Side-chain replacements in a nanobody designed against a DUF3303 domain-containing protein

The starting design was a 119-residue nanobody (VHH), modelled with its three CDR loops and part of its framework against a mostly helical surface of the target, a DUF3303 domain-containing protein. All structures and binding changes described here were predicted computationally, not observed in experiments.

Target sequence: MSLMDALFYWLQMKWVSSAHPDDEAARETLLFFAQILSEDHGLTSFEVSSMDAGKVHVTYLKFDGSSRTVWFDREAVEQLNREMFGSPDNGNDDSDEAEEEETV

Starting nanobody: QVQLVESGGGMVQPGGSLRLSCAASGFTISSSVMSWVRRAPGKGPEWVSYIFPFTDPALYADSVKGRFTISRDNAKNTLYLQMNSLKPEDTALYYCAREESPRYGMYYWGQGTQVTVSS

Modelled complex:
Amino acid sequence: MSLMDALFYWLQMKWVSSAHPDDEAARETLLFFAQILSEDHGLTSFEVSSMDAGKVHVTYLKFDGSSRTVWFDREAVEQLNREMFGSPDNGNDDSDEAEEEETV
Amino acid sequence: QVQLVESGGGMVQPGGSLRLSCAASGFTISSSVMSWVRRAPGKGPEWVSYIFPFTDPALYADSVKGRFTISRDNAKNTLYLQMNSLKPEDTALYYCAREESPRYGMYYWGQGTQVTVSS
């Protein structure tokens, strides 16, 4: 799993766990991706460093002392929480994108 | 070439059970985020379950929590959805999905398998 994908899933689980603190499965999944980031990618820290309406910035530190800041689309980070927990989906337009294969 | 083939759908009475299968080829499901998605007649897609790689932690929508169980058999490269205590509102076309690049909304889908729950 790439570093960027592991950070993205960690962010998604961070949103789900924050919104649903009693969901043990979301908590376990959050910890799983945190372990991937630390063990497989050698991160000593990773945290949300800023966010606005469109972006979530993550700053991470590697064990060699190097640091980087990356960003993710906030709508994409929040989507799992909305699709599974936020409200029942009644067939609104933004849900139809999940049936289409998105290609570049 | 990535392929996903769902099976195991059918007609069942309320309170019944079904097990859906999704045979995967062209990739290894053990290292992928997989999901089950359903589309009821005249409705948009609803994500009902996710399963995450390696230790297989799973998430469920509130509408199916306690009734549905997602699992995978890595030796057969196959994803499952065990559906118990089925209700008429579970009637839908059920798709297996692989998240290729979720950051960019890129997913692979199977053809779907129909589940019909009627009294």

Residues are numbered sequentially along each chain, not by an antibody scheme. CDR2 supplied much of the hydrophobic contact, with Phe52 against target Tyr9, Met13, Thr29 and Phe33, and Tyr50 and Leu59 against target Leu80 and Met84. CDR1 reached target Tyr9 through Val33. In CDR3, Glu99 hydrogen-bonded to the same tyrosine, and Arg103 formed a salt bridge with target Asp5. Each variant was made from, and compared with, the running best, initially this design.

The first variant changed valine 33 to leucine, and computed binding went up sharply. Both side chains rested on target Tyr9, but the pose shifted, bringing binder Phe52 onto target Leu80 and binder Pro53 onto Tyr9, while binder Tyr50 gained a hydrogen bond to target Glu83. Leucine's extra reach may have seated the nanobody better around the tyrosine ring. This became the running best.

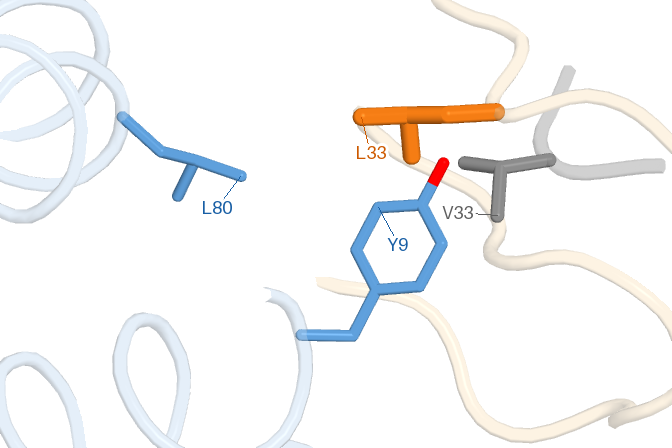
Valine 33 to leucine, with the old side chain gray, the new one orange, and target Tyr9 and Leu80 blue. In every panel, a dashed line is a polar contact in that particular model; the text counts only contacts that most of the models share.

Changing proline 57 to tyrosine in CDR2 left the ranking about the same. Proline had touched target Ala25 and Glu28, whereas tyrosine spread across Met13, Val16, Ala25, Ala26 and Thr29 and hydrogen-bonded to Asp23. Losses elsewhere, including the hydrogen bond from binder Tyr50, may have offset this broader contact. The variant was not kept.

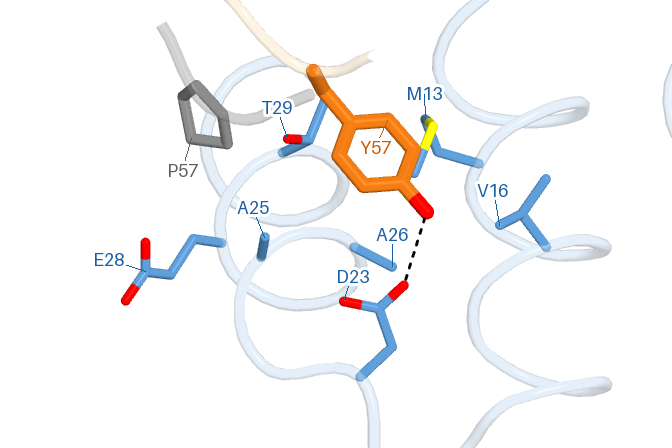
Proline 57 to tyrosine, with target Met13, Val16, Asp23, Ala25, Ala26, Glu28 and Thr29.

Phenylalanine 54 to leucine, together with proline 57 to tyrosine, was predicted to improve binding. Leu54 in CDR2 kept the contacts with target Met1 and Phe32, and Tyr57 sat as in the preceding variant. The pose shifted, and binder Leu33 gained contact with target Leu80 and a backbone hydrogen bond to Tyr9. Since Tyr57 alone had made little difference, the smaller residue at 54 probably helped, at least alongside it. Both replacements were carried forward.

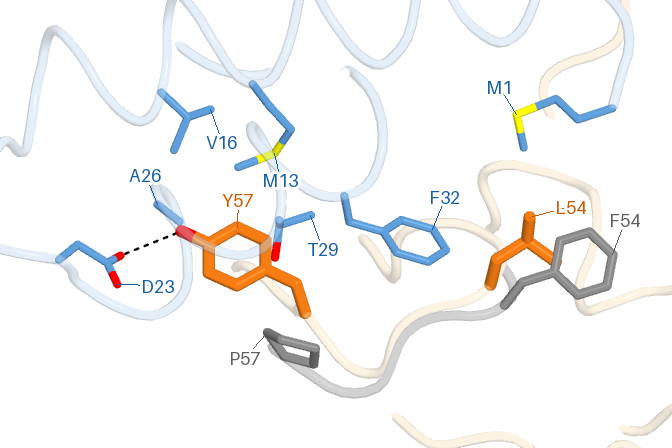
Phenylalanine 54 to leucine and proline 57 to tyrosine, with target residues including Met1, Met13, Asp23 and Phe32.

A variant combining leucine 33 to isoleucine with glycine 105 to threonine ranked far worse and was discarded. Ile33 still touched target Tyr9 but lost Leu80 and the backbone hydrogen bond, while Thr105 in CDR3 pressed on target Ala76, which glycine had only grazed. Branching near the backbone may suit position 33 poorly, although neither replacement was tested alone.

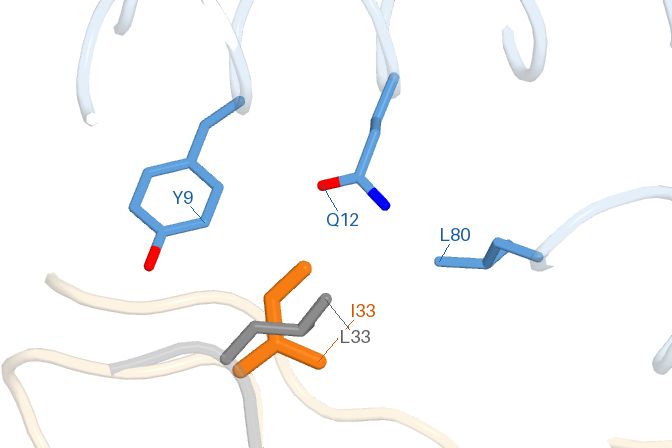
Leucine 33 to isoleucine, with target Tyr9, Gln12 and Leu80.

With leucine 33 to valine and tyrosine 57 to phenylalanine, computed binding went down steeply. Val33 no longer reached target Leu80. Phe57, lacking the hydroxyl that could bond to target Asp23, lay on Glu28, Thr29 and Phe32 in a shifted pose. Undoing the earlier gain at position 33 plausibly explained much of the decline, and neither change was kept.

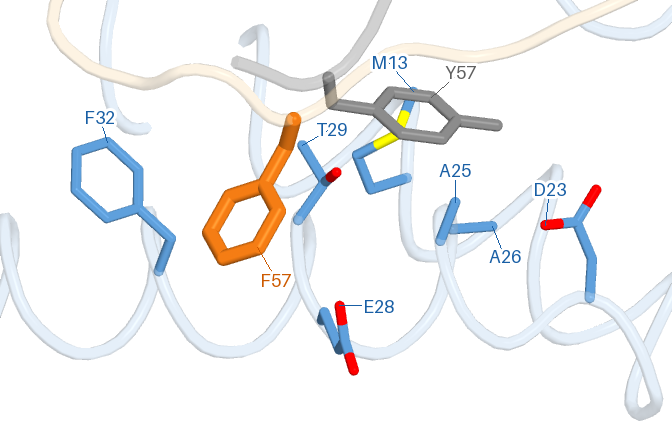
Tyrosine 57 to phenylalanine, with target residues including Asp23, Glu28, Thr29 and Phe32.

Leucine 59 to proline, in CDR2, made little difference to predicted binding and was not adopted. Proline retained target Met84 and Phe85 but gave up Val16 and Leu80, suggesting that leucine's full reach was dispensable here.

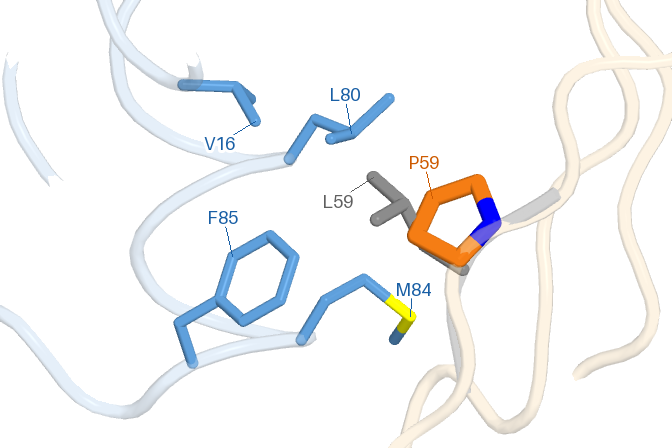
Leucine 59 to proline, with target Val16, Leu80, Met84 and Phe85.

In CDR3, tyrosine 104 to aspartate ranked about level with the running best, which stayed in place. The ring had leaned on target Trp71, while aspartate only brushed Ala76. That aromatic contact apparently contributed little.

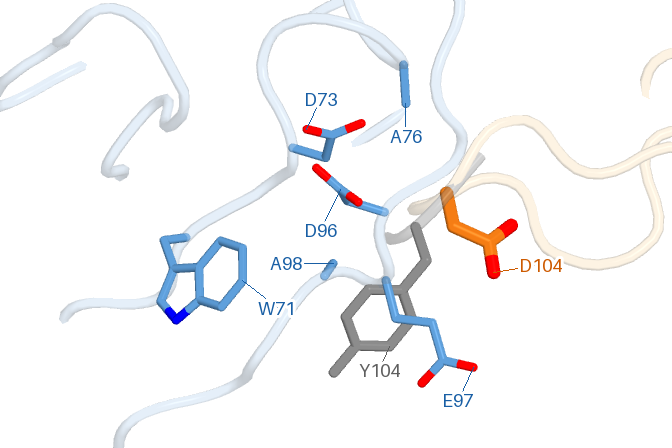
Tyrosine 104 to aspartate, with target residues including Trp71, Asp73 and Ala76.

After tyrosine 57 to histidine, computed binding was essentially unchanged. Histidine lost the hydrogen bond to target Asp23 and settled on Glu28, Thr29 and Phe32. As the pose shifted, binder Leu33 lost target Leu80, but binder Tyr50 regained its bond to target Glu83 and binder Phe52 returned to target Tyr9 and Thr29. The two arrangements seemed comparably favorable, and tyrosine was retained.

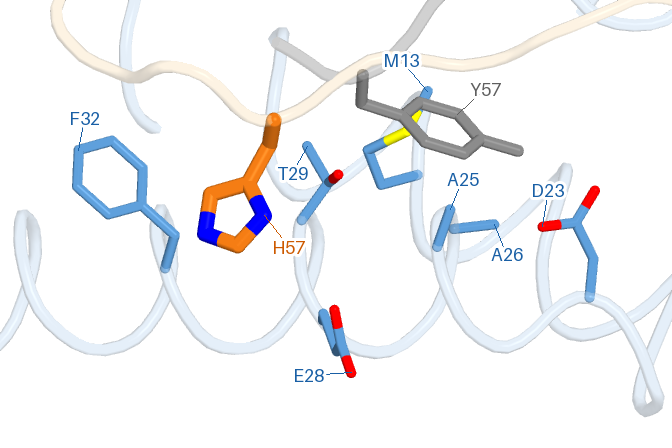
Tyrosine 57 to histidine, with target residues including Asp23, Glu28, Thr29 and Phe32.

Serine 31 to tyrosine, in CDR1, had no clear effect on the ranking and was not kept. Both residues made only glancing contact with target Met1 and Tyr9, so the added ring seemed to find no useful partner.

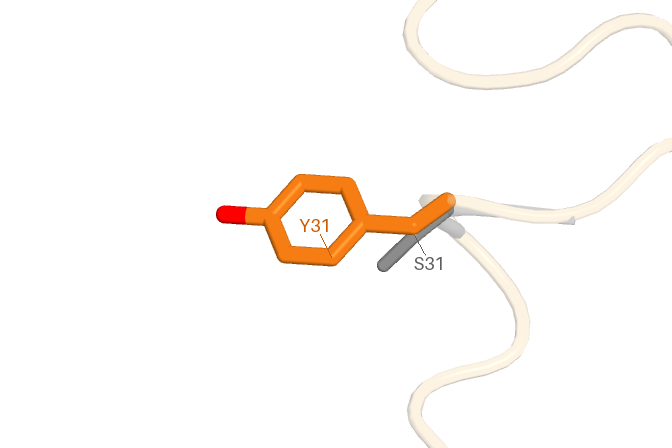
Serine 31 to tyrosine, with no target residue near enough to be drawn.

Proline 53 to tryptophan was predicted to impair binding severely. This CDR2 position still touched target Met1, Tyr9 and Phe33, but the pose moved and binder Leu33 lost its hold on both Tyr9 and Leu80 of the target. The bulky indole, or the loss of proline's backbone constraint, may have unseated the neighboring loop. Proline stayed.

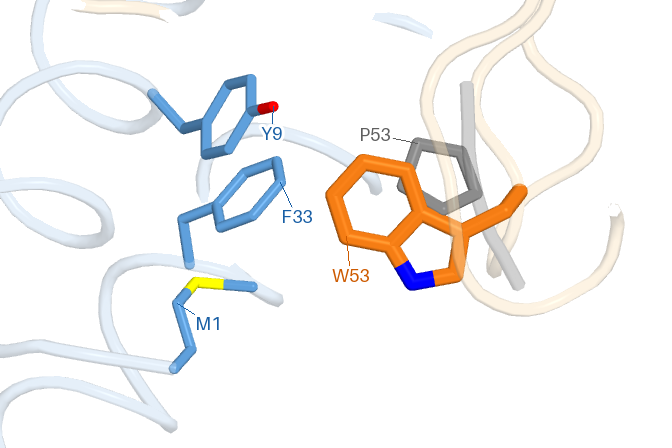
Proline 53 to tryptophan, with the old binder laid onto the new pose beside target Met1, Tyr9 and Phe33.

Changing leucine 33 to tryptophan gave a variant that ranked far worse and was set aside. Tryptophan kept contact with target Tyr9 and Leu80 but lacked the backbone hydrogen bond, and CDR3 contacts rearranged. The contacts alone did not explain so large a decline, though the rigid ring may have fitted less well than leucine.

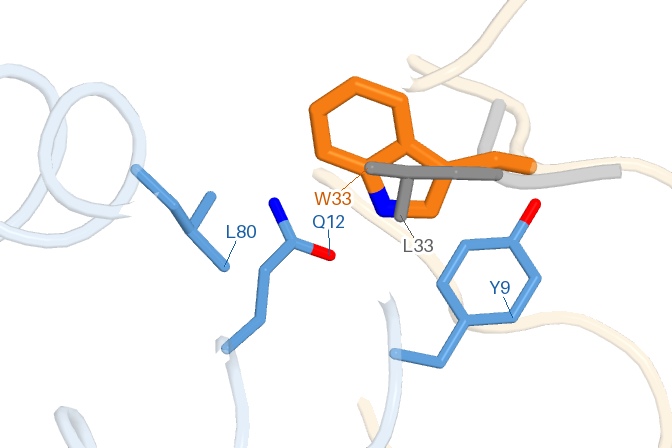
Leucine 33 to tryptophan, with target Tyr9, Gln12 and Leu80.

With phenylalanine 52 to leucine, computed binding went down. Leucine held target Met13 and Leu80 but lost Gln12 and Phe33, and binder Leu33 and Pro53 also shed contacts. The broad aromatic ring probably filled this central site more completely, and it was retained.

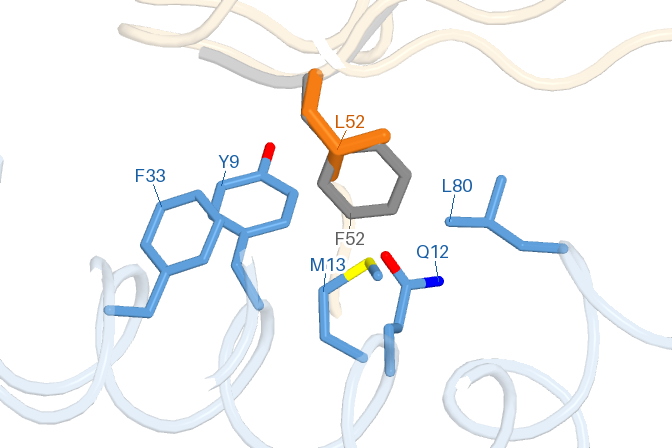
Phenylalanine 52 to leucine, with target Tyr9, Gln12, Met13, Phe33 and Leu80.

Threonine 55 to phenylalanine, paired with tyrosine 57 to isoleucine, ranked worse and was not carried forward. Position 55 in CDR2 added target Met1 to its contact with Phe32, while Ile57 touched only target Thr29 and Phe32. The pose shifted, with changes elsewhere resembling those tolerated with His57, so the contacts did not clearly identify a cause.

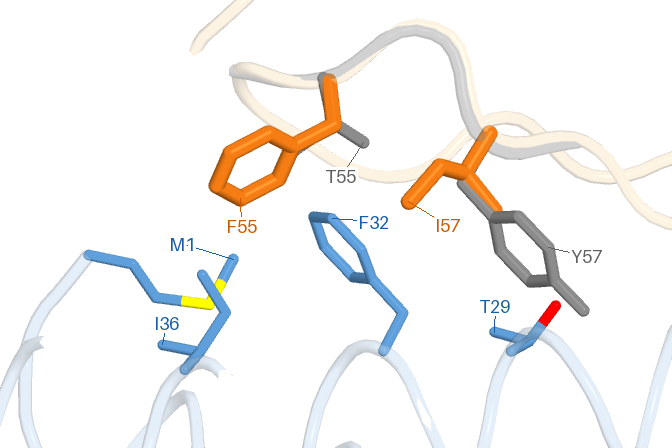
Threonine 55 to phenylalanine and tyrosine 57 to isoleucine, with the old binder laid onto the new pose beside target Met1, Thr29, Phe32 and Ile36.

Leucine 33 to valine with tyrosine 57 to arginine was predicted to impair binding greatly. In a shifted pose, Arg57 traded the hydrogen bond to target Asp23 for a salt bridge with Glu28, and Val33 again touched only target Tyr9. The similar decline with Val33 and Phe57 cast suspicion on the shared valine, without excluding a cost from arginine. The running best stood.

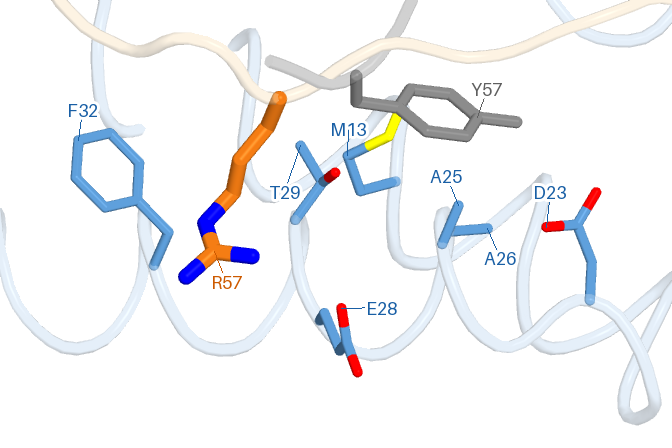
Tyrosine 57 to arginine, with target residues including Asp23, Glu28, Thr29 and Phe32.

Phenylalanine 52 to threonine sent computed binding down sharply and was rejected. Where the ring had engaged target Gln12, Met13, Phe33 and Leu80, the small polar side chain merely skimmed Met13 and Thr29. The order of phenylalanine, leucine and threonine suggested that this site rewarded hydrophobic bulk.

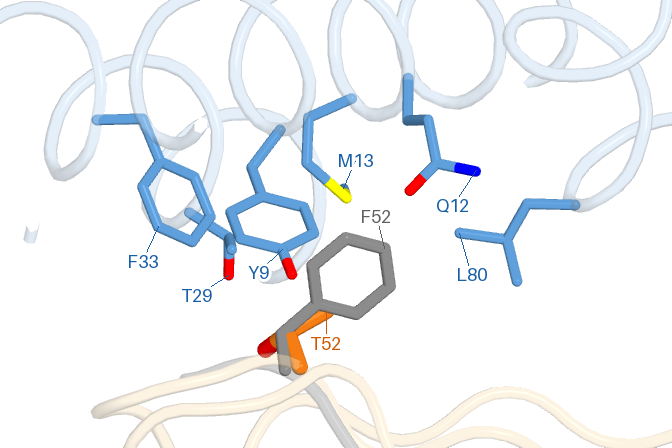
Phenylalanine 52 to threonine, with target Tyr9, Gln12, Met13, Thr29, Phe33 and Leu80.

Tyrosine 107 to methionine, in CDR3, ranked far better and became the running best. Tyrosine had scarcely reached target Gln79, and methionine made no lasting target contact, so direct contacts did not explain the gain. The loop may have resettled, since binder Pro102 gained target Met4 and Asp5. However, binder Glu100 also approached the like-charged target Asp73, and binder Leu33 lost its backbone hydrogen bond.

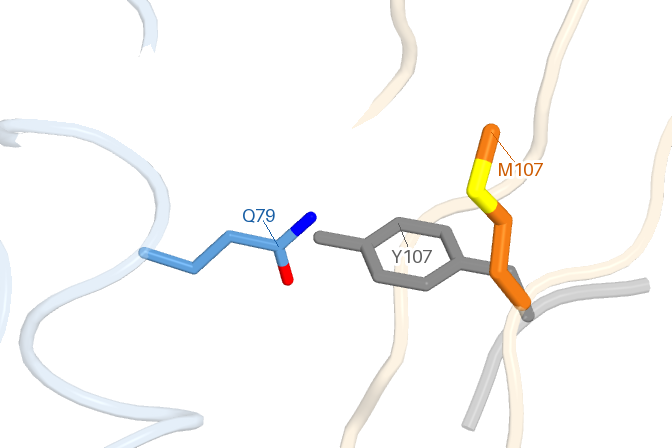
Tyrosine 107 to methionine, with target Gln79.

The best design overall therefore carried Leu33, Leu54, Tyr57 and Met107. It ranked far better than the start, and its interface was predicted with confidence.

Final nanobody: QVQLVESGGGMVQPGGSLRLSCAASGFTISSSLMSWVRRAPGKGPEWVSYIFPLTDYALYADSVKGRFTISRDNAKNTLYLQMNSLKPEDTALYYCAREESPRYGMMYWGQGTQVTVSS

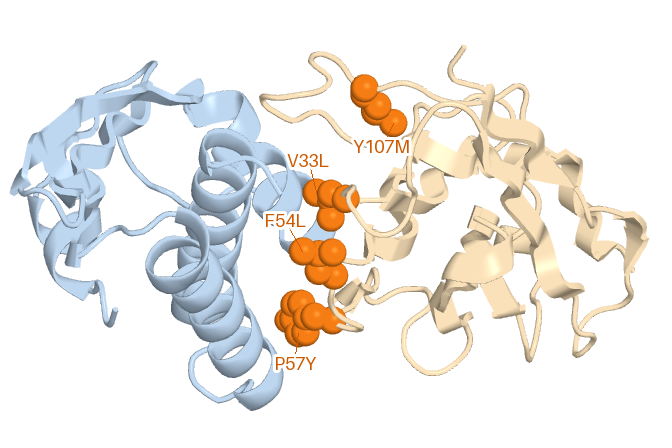
The final complex, with the target pale blue, the binder pale orange, and side chains that differ from the start as orange spheres.

Taken together, the predictions favored a largely hydrophobic interface carried by binder position 33 and CDR2, with Pro102 covering target Met4, Asp5, Phe8 and Phe72. They favored leucine at binder position 33, spanning target Tyr9 and Leu80, phenylalanine at 52 against target Met13, Phe33 and Leu80, and proline over tryptophan at 53. Leucine was preferred to phenylalanine at 54 when Tyr57 was present, and methionine to tyrosine at 107, apparently for indirect reasons. Position 57 accepted tyrosine or histidine, and positions 31, 59 and 104 tolerated the one replacement tried at each. The predictions argued against smaller residues at 52, tryptophan at 33 or 53, and valine, and possibly isoleucine, at 33.